# Designing a minibinder for a Chitinophaga response regulator receiver domain

The binder covers a surface formed by two helices and their neighbouring loops, where exposed aromatic and aliphatic side chains lie among polar ones. This surface belongs to the target, a response regulator receiver domain-containing protein from Chitinophaga.

Target sequence: MKKTILVIDDSAPIRYLLEAMLSKEYSVVSAADGFLALAWLSNGNSVDCIVTDLQMPNISGWELLDHLSSSVLYRDIPVVVLSGNVETDATELTNKYSNVFAFTRKPFDPVQLMKTVGEIVGRRVAAAV

Starting binder, 63 residues: MSAKEMFSKVDTDELIFQYRFFSRYVKRHKGVAPEGVRRAEKVLKVLKILLEERGVNVEDIEQ

Predicted structure:
Amino acid sequence: MKKTILVIDDSAPIRYLLEAMLSKEYSVVSAADGFLALAWLSNGNSVDCIVTDLQMPNISGWELLDHLSSSVLYRDIPVVVLSGNVETDATELTNKYSNVFAFTRKPFDPVQLMKTVGEIVGRRVAAAV
Amino acid sequence: MSAKEMFSKVDTDELIFQYRFFSRYVKRHKGVAPEGVRRAEKVLKVLKILLEERGVNVEDIEQ
Repeated sequence: MKKTILVIDDSAPIRYLLEAMLSKEYSVVSAADGFLALAWLSNGNSVDCIVTDLQMPNISGWELLDHLSSSVLYRDIPVVVLSGNVETDATELTNKYSNVFAFTRKPFDPVQLMKTVGEIVGRRVAAAV
Repeated sequence: MSAKEMFSKVDTDELIFQYRFFSRYVKRHKGVAPEGVRRAEKVLKVLKILLEERGVNVEDIEQ
């Protein structure tokens, strides 16, 4: 059974790119909105990794990270953050949110992102076995 | 699994946490994000049932 990646980004071109790229190895679910992603998870669904933007309408990526990290249901799901904001401090993010395993700036290298996701998902599988 | 099945497996503190989150979302986005509000209200109905089964009055949770 393929691992499942939840992709959250309000940019349709970015979602399409991430879907096309990640679907080579993973089952991909995407959402344009962090709250709709949380509602989907809250309907009894599970994922192995979340790839999310920080700047989104309705619920920001920071609000999403706060919720995920505070919930016993979701805090063990590793998160990869994508950000185009040059002011975002990757060290601050990873210090504040123990579930953020990687921070990648936009524009991103698809080969490197696949490698990062593979290492994160592979580490979880190895630890569970 | 269903939302009810998922939430029934967690402790009451987690149910209260989720109830506060979705309640706050509804208050902030009513009239602005109708699809998100509608989805939040469905989750809140499930959470209310489970909280009341555990003896928690949702009116005691800040909304």

Every structure and outcome here is a model's prediction, not an experimental measurement. Each trial makes substitutions in the current lead, the best binder so far.

## Trial 1: A33T

Should the A33T variant be considered a downgrade from the starting design?

Prediction: No, essentially a lateral move. Both alanine and threonine at this loop position only graze target N58. Elsewhere, binder M1 leaves target G44, binder R28 loses its salt bridge to target E63, and binder H29 loses its hydrogen bond to the target N58 backbone, all without evident cost. The starting design remains the lead.

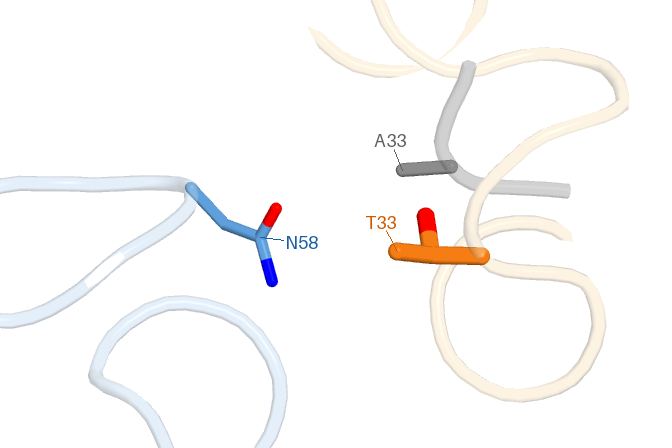
A33T beside target N58, with the old side chain gray, the new one orange and target residues blue. In every panel, a dashed line is a polar contact in that particular model; the discussion ignores those that don't recur across predictions.

## Trial 2: F17G and G36Y

Is the binder expected to be worse than the current lead after F17G and G36Y?

Prediction: Yes, it binds far worse, with no reliable placement on the target. Binder F17, in helix 2, rests against target H67, S70 and S71, while G36, in helix 3, just brushes target F35 and L36. Glycine removes a packing ring and tyrosine may crowd the target, so either could be responsible.

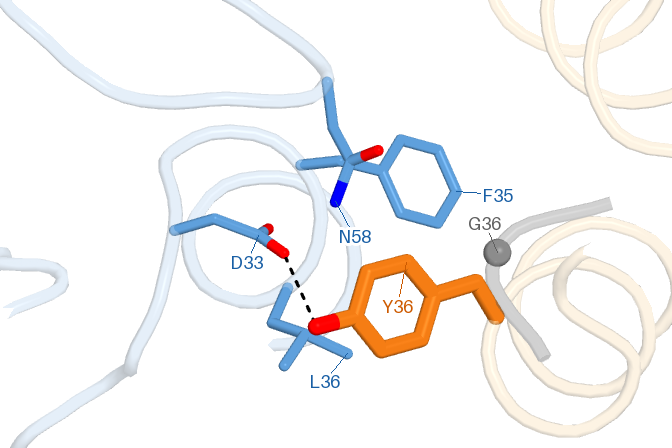
G36Y with target D33, F35, L36 and N58.

## Trial 3: G36A

How does G36A affect predicted binding strength?

Prediction: Binding strength increases. Alanine packs against target F35 and L36, which glycine hardly reaches. Its methyl group probably fills a small hydrophobic gap and steadies helix 3. Binder F22 gains contact with target L38, and binder Y25 reaches target I59 and hydrogen-bonds to E63, although binder M1 and F21 leave target G44 and F35, respectively. G36A is carried forward.

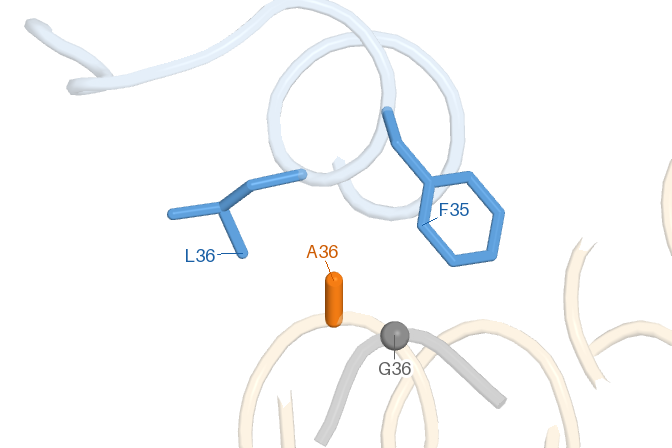
G36A with target F35 and L36.

## Trial 4: F22V and V43I

Does the variant with F22V and V43I count as a downgrade?

Prediction: Yes, a large one, leaving its position on the target uncertain. In the current lead, F22 of helix 2 spans target F35, L38, A39 and S42, and V43 of helix 3 meets target S42 and N43. Both replacements are hydrophobic, which suggests that shape matters at one or both sites.

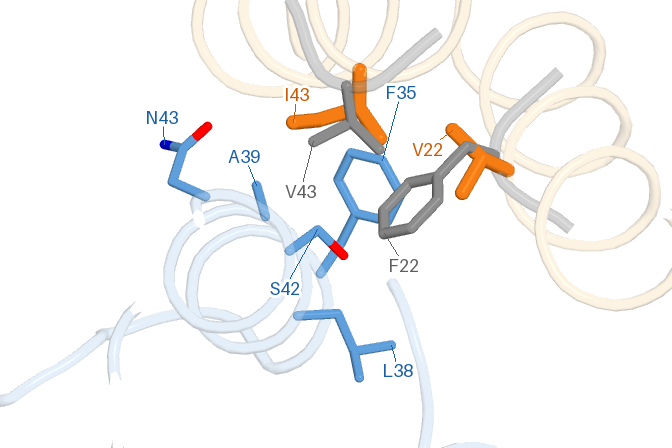
F22V and V43I with target F35, L38, A39, S42 and N43.

## Trial 5: R28Y

Is modelled binding worse after R28Y than in the current lead?

Prediction: Yes, it binds worse. Binder R28, in helix 2, forms a salt bridge with target E63, whereas uncharged tyrosine finds no lasting partner. Losing the charge pairing is a plausible cause, though the bridge also disappears in trial 1 without a penalty.

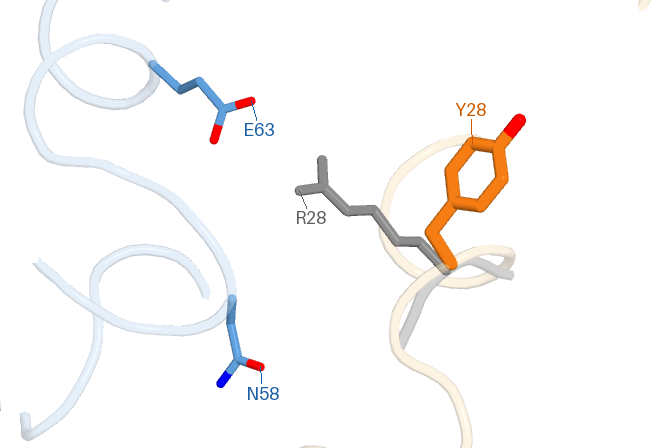
R28Y with target N58 and E63.

## Trial 6: F7R and F21P

What do F7R and F21P do to computed binding strength?

Prediction: Binding strength falls sharply, and no dependable complex emerges. Binder F7, in helix 1, lies against target S42 and L73; binder F21, in helix 2, covers target L38, I59 and H67. Arginine brings charge to a packing site, and proline removes an aromatic ring and may kink the helix. Their effects cannot be separated.

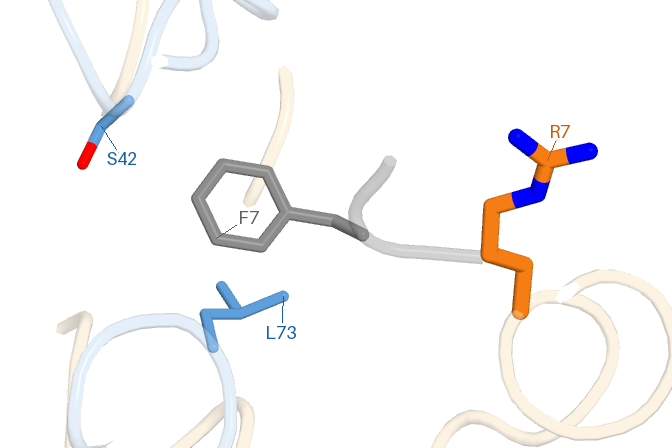
F7R, overlaid on the earlier design's pose, with target S42 and L73.

## Trial 7: E14P and F21W

Should E14P with F21W be regarded as a downgrade?

Prediction: Yes, a severe one, with no trustworthy bound arrangement. Binder E14, in helix 2, hydrogen-bonds to target S71 and the V72 backbone, which proline's side chain cannot do. Tryptophan may also be too bulky for the space beside target L38, I59 and H67, but it is not tested alone.

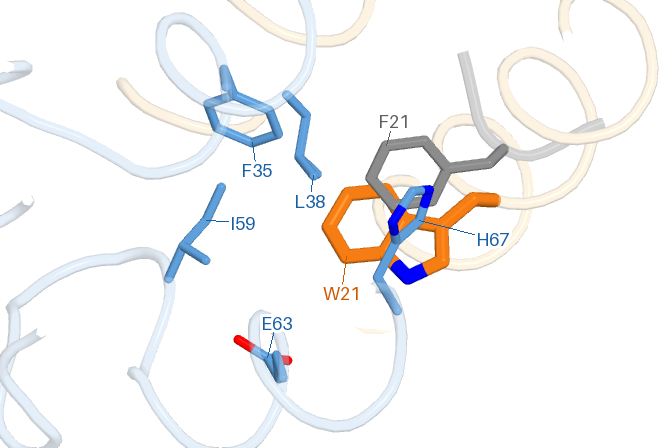
F21W with target F35, L38, I59, E63 and H67.

## Trial 8: V10Y and A36T

Are V10Y and A36T expected to make a worse binder?

Prediction: Yes, it binds far worse and cannot be placed with confidence. Binder V10, in a loop, sits against target V72 and L73, and binder A36 against target F35 and L36. Larger, more polar side chains may fit poorly at either hydrophobic site.

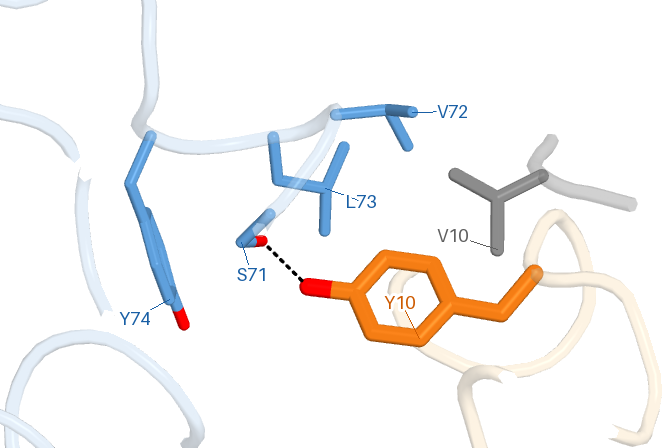
V10Y with target S71, V72, L73 and Y74.

## Trial 9: M6L

What is the impact of M6L on modelled binding strength?

Prediction: Binding strength is essentially unaffected. In helix 1, leucine touches target S42, G44 and L73 just as methionine does, so a similarly sized hydrophobic residue seems sufficient. Binder V10 loses contact with target V72. The current lead keeps methionine.

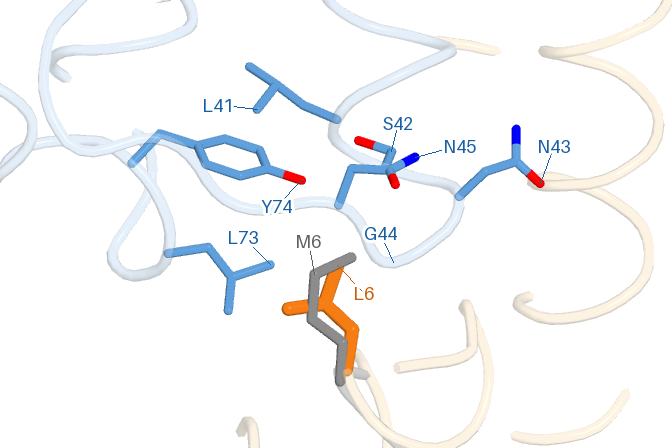
M6L with nearby target residues, including S42, G44 and L73.

## Trial 10: F22Q and V43Q

Is the variant with F22Q and V43Q a step down from the current lead?

Prediction: Yes, a long step down, with no convincing fit. Binder F22 and V43 together cover target F35, L38, A39, S42 and N43. Glutamine's amide is costly to bury without hydrogen-bond partners, which could explain a poor match at either position.

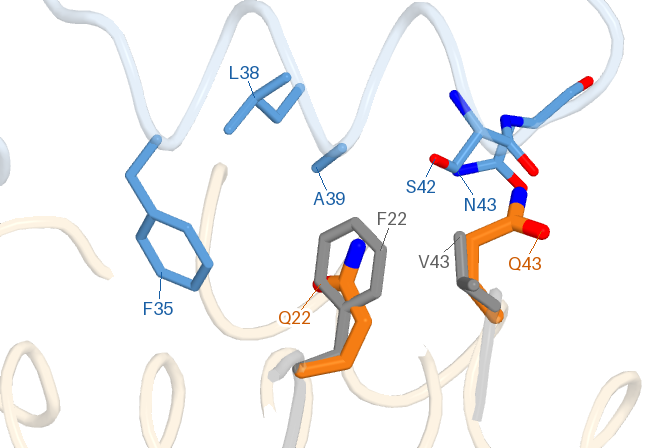
F22Q and V43Q, overlaid on the earlier design's pose, with target F35, L38, A39, S42 and N43.

## Trial 11: A40L

Is predicted binding worse after A40L?

Prediction: Yes, it binds worse. At this helix 3 position, leucine keeps alanine's contact with target F35 and adds target A39, but binder F22 loses those same partners. Binder R39 also trades its backbone hydrogen bond to target N43 for packing against target L36. The larger side chain appears to displace a valuable neighbour.

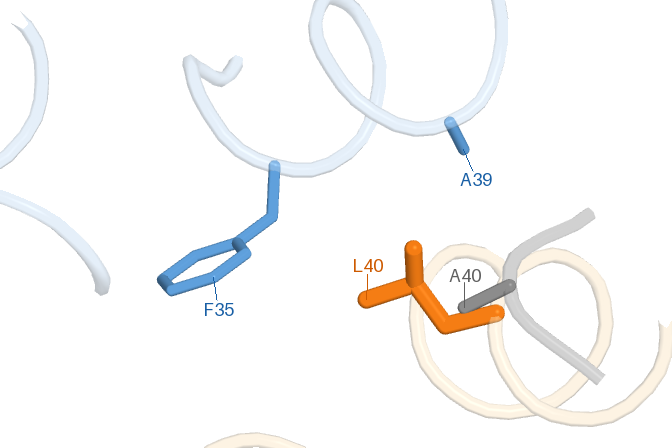
A40L with target F35 and A39.

## Trial 12: F22V

How does F22V alone change expected binding strength?

Prediction: Binding strength drops steeply, and the bound orientation becomes uncertain. Valine is probably too short to replace a ring spanning target F35, L38, A39 and S42. This substitution is enough to account for trial 4, leaving the effect of V43I unknown.

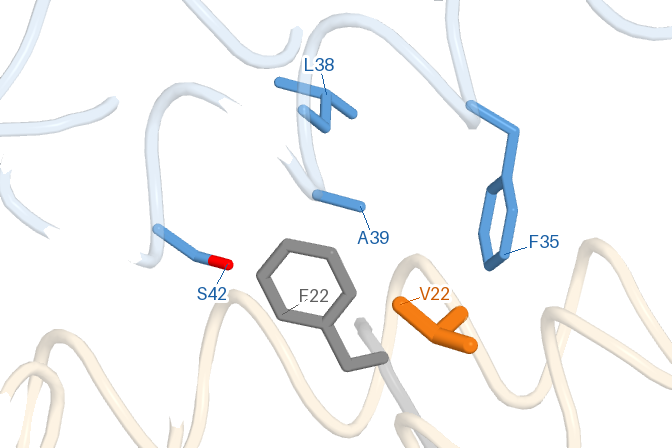
F22V with target F35, L38, A39 and S42.

## Trial 13: E35V and V43Q

Should E35V with V43Q be considered a downgrade?

Prediction: Yes, a major one, without a reliable complex. In helix 3 of the current lead, E35 leans on target L36 and V43 on target S42 and N43. V43Q is shared with trial 10, which casts suspicion on it, but both variants carry a second substitution.

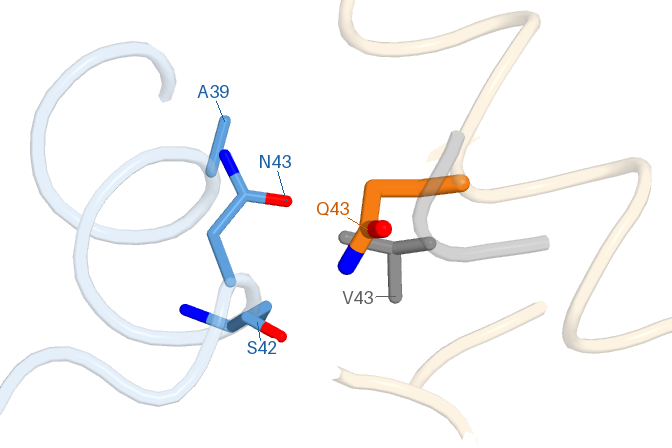
V43Q with target A39, S42 and N43.

## Trial 14: E14N

Does E14N give a worse binder in the model?

Prediction: Yes, it binds far worse, with no well-defined placement. Binder E14 both packs against and hydrogen-bonds to the target loop at S71 and V72. Asparagine is also polar, but it is shorter and neutral, suggesting that reach, charge or glutamate's greater helix preference matters here.

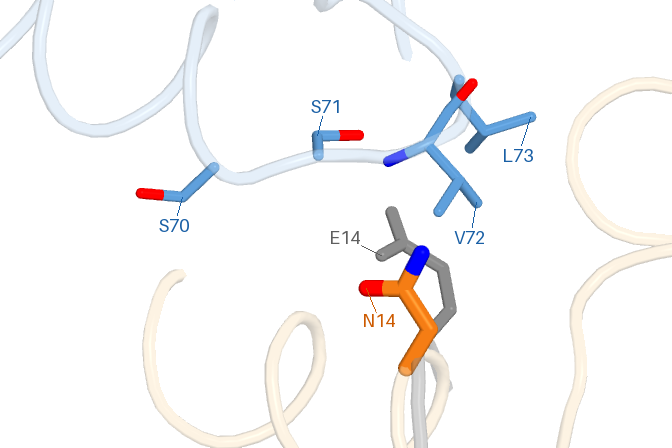
E14N, overlaid on the earlier design's pose, with target S70, S71, V72 and L73.

## Trial 15: Y25Q

What effect does Y25Q have on computed binding strength?

Prediction: Binding strength increases. In helix 2, glutamine retains tyrosine's packing against target F35 and I59 but lacks its hydrogen bond to target E63. Binder R28 gains a hydrogen bond to the target N58 backbone, and binder V37 and R39 reach target F35 and L36, respectively. The slimmer side chain may let these residues settle closer. Y25Q joins the current lead.

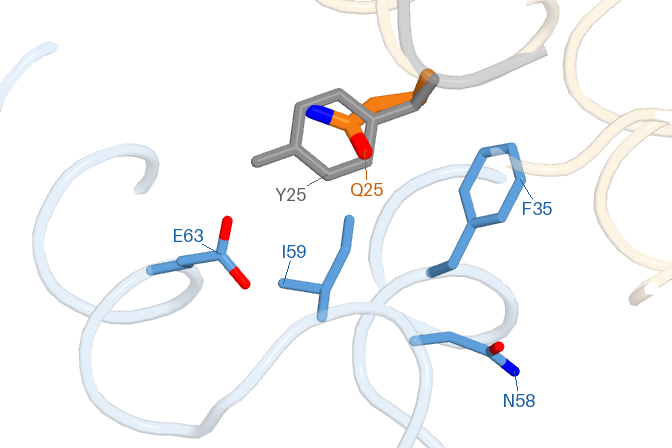
Y25Q with target F35, N58, I59 and E63.

## Trial 16: R39L and K42S

Do R39L and K42S amount to a downgrade from the current lead?

Prediction: No, an upgrade. Both sit in helix 3. Where arginine touches target L36, leucine lies against target A39 and W40, preserving the backbone hydrogen bond to target N43. Serine hydrogen-bonds to that same asparagine, which lysine scarcely touches. The hydrophobic packing, the new bond or both may contribute, and the pair is kept.

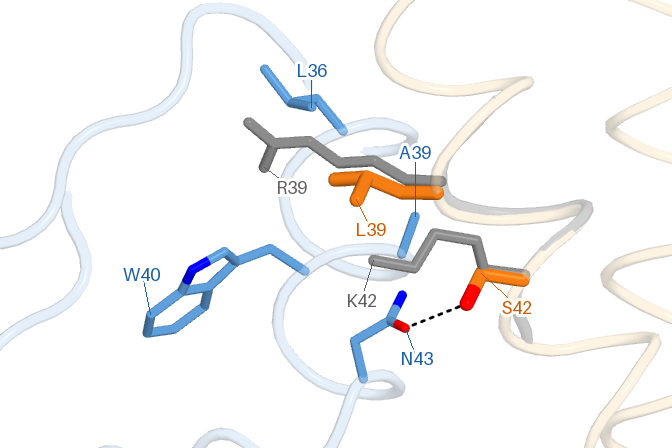
R39L and K42S with target L36, A39, W40 and N43.

## The resulting design

The best design carries Y25Q, G36A, R39L and K42S. It is predicted to bind far better than the starting design, through a confidently modelled interface.

Final sequence: MSAKEMFSKVDTDELIFQYRFFSRQVKRHKGVAPEAVRLAESVLKVLKILLEERGVNVEDIEQ

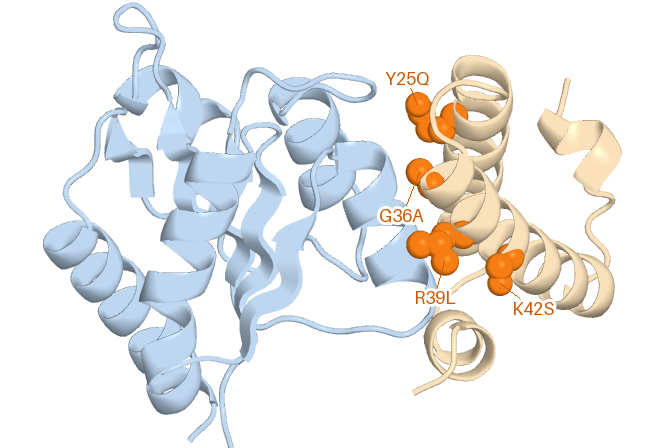
The final complex, with the target pale blue, the binder pale orange and side chains that differ from the start as orange spheres.

## What this target wants from a binder

The predictions favor phenylalanine at binder position 22, across target F35, L38, A39 and S42, and glutamate at 14, against target S71 and V72. They also favor arginine at 28, facing target E63, and glutamine over tyrosine at 25.

Along binder helix 3, they favor alanine at 36 and 40 beside target F35, and the combination of leucine at 39 against target W40 with serine at 42 bonded to target N43. Binder F7, V10, F17, F21 and V43 supply further hydrophobic packing, though their individual importance is untested. Position 6 accepts methionine or leucine.

The predictions argue against valine at binder position 22, asparagine at 14, tyrosine at 28 and leucine at 40. Less certainly, the paired substitutions warn against proline or glycine in helix 2, bulk at 36, and polar replacements for hydrophobic contact residues.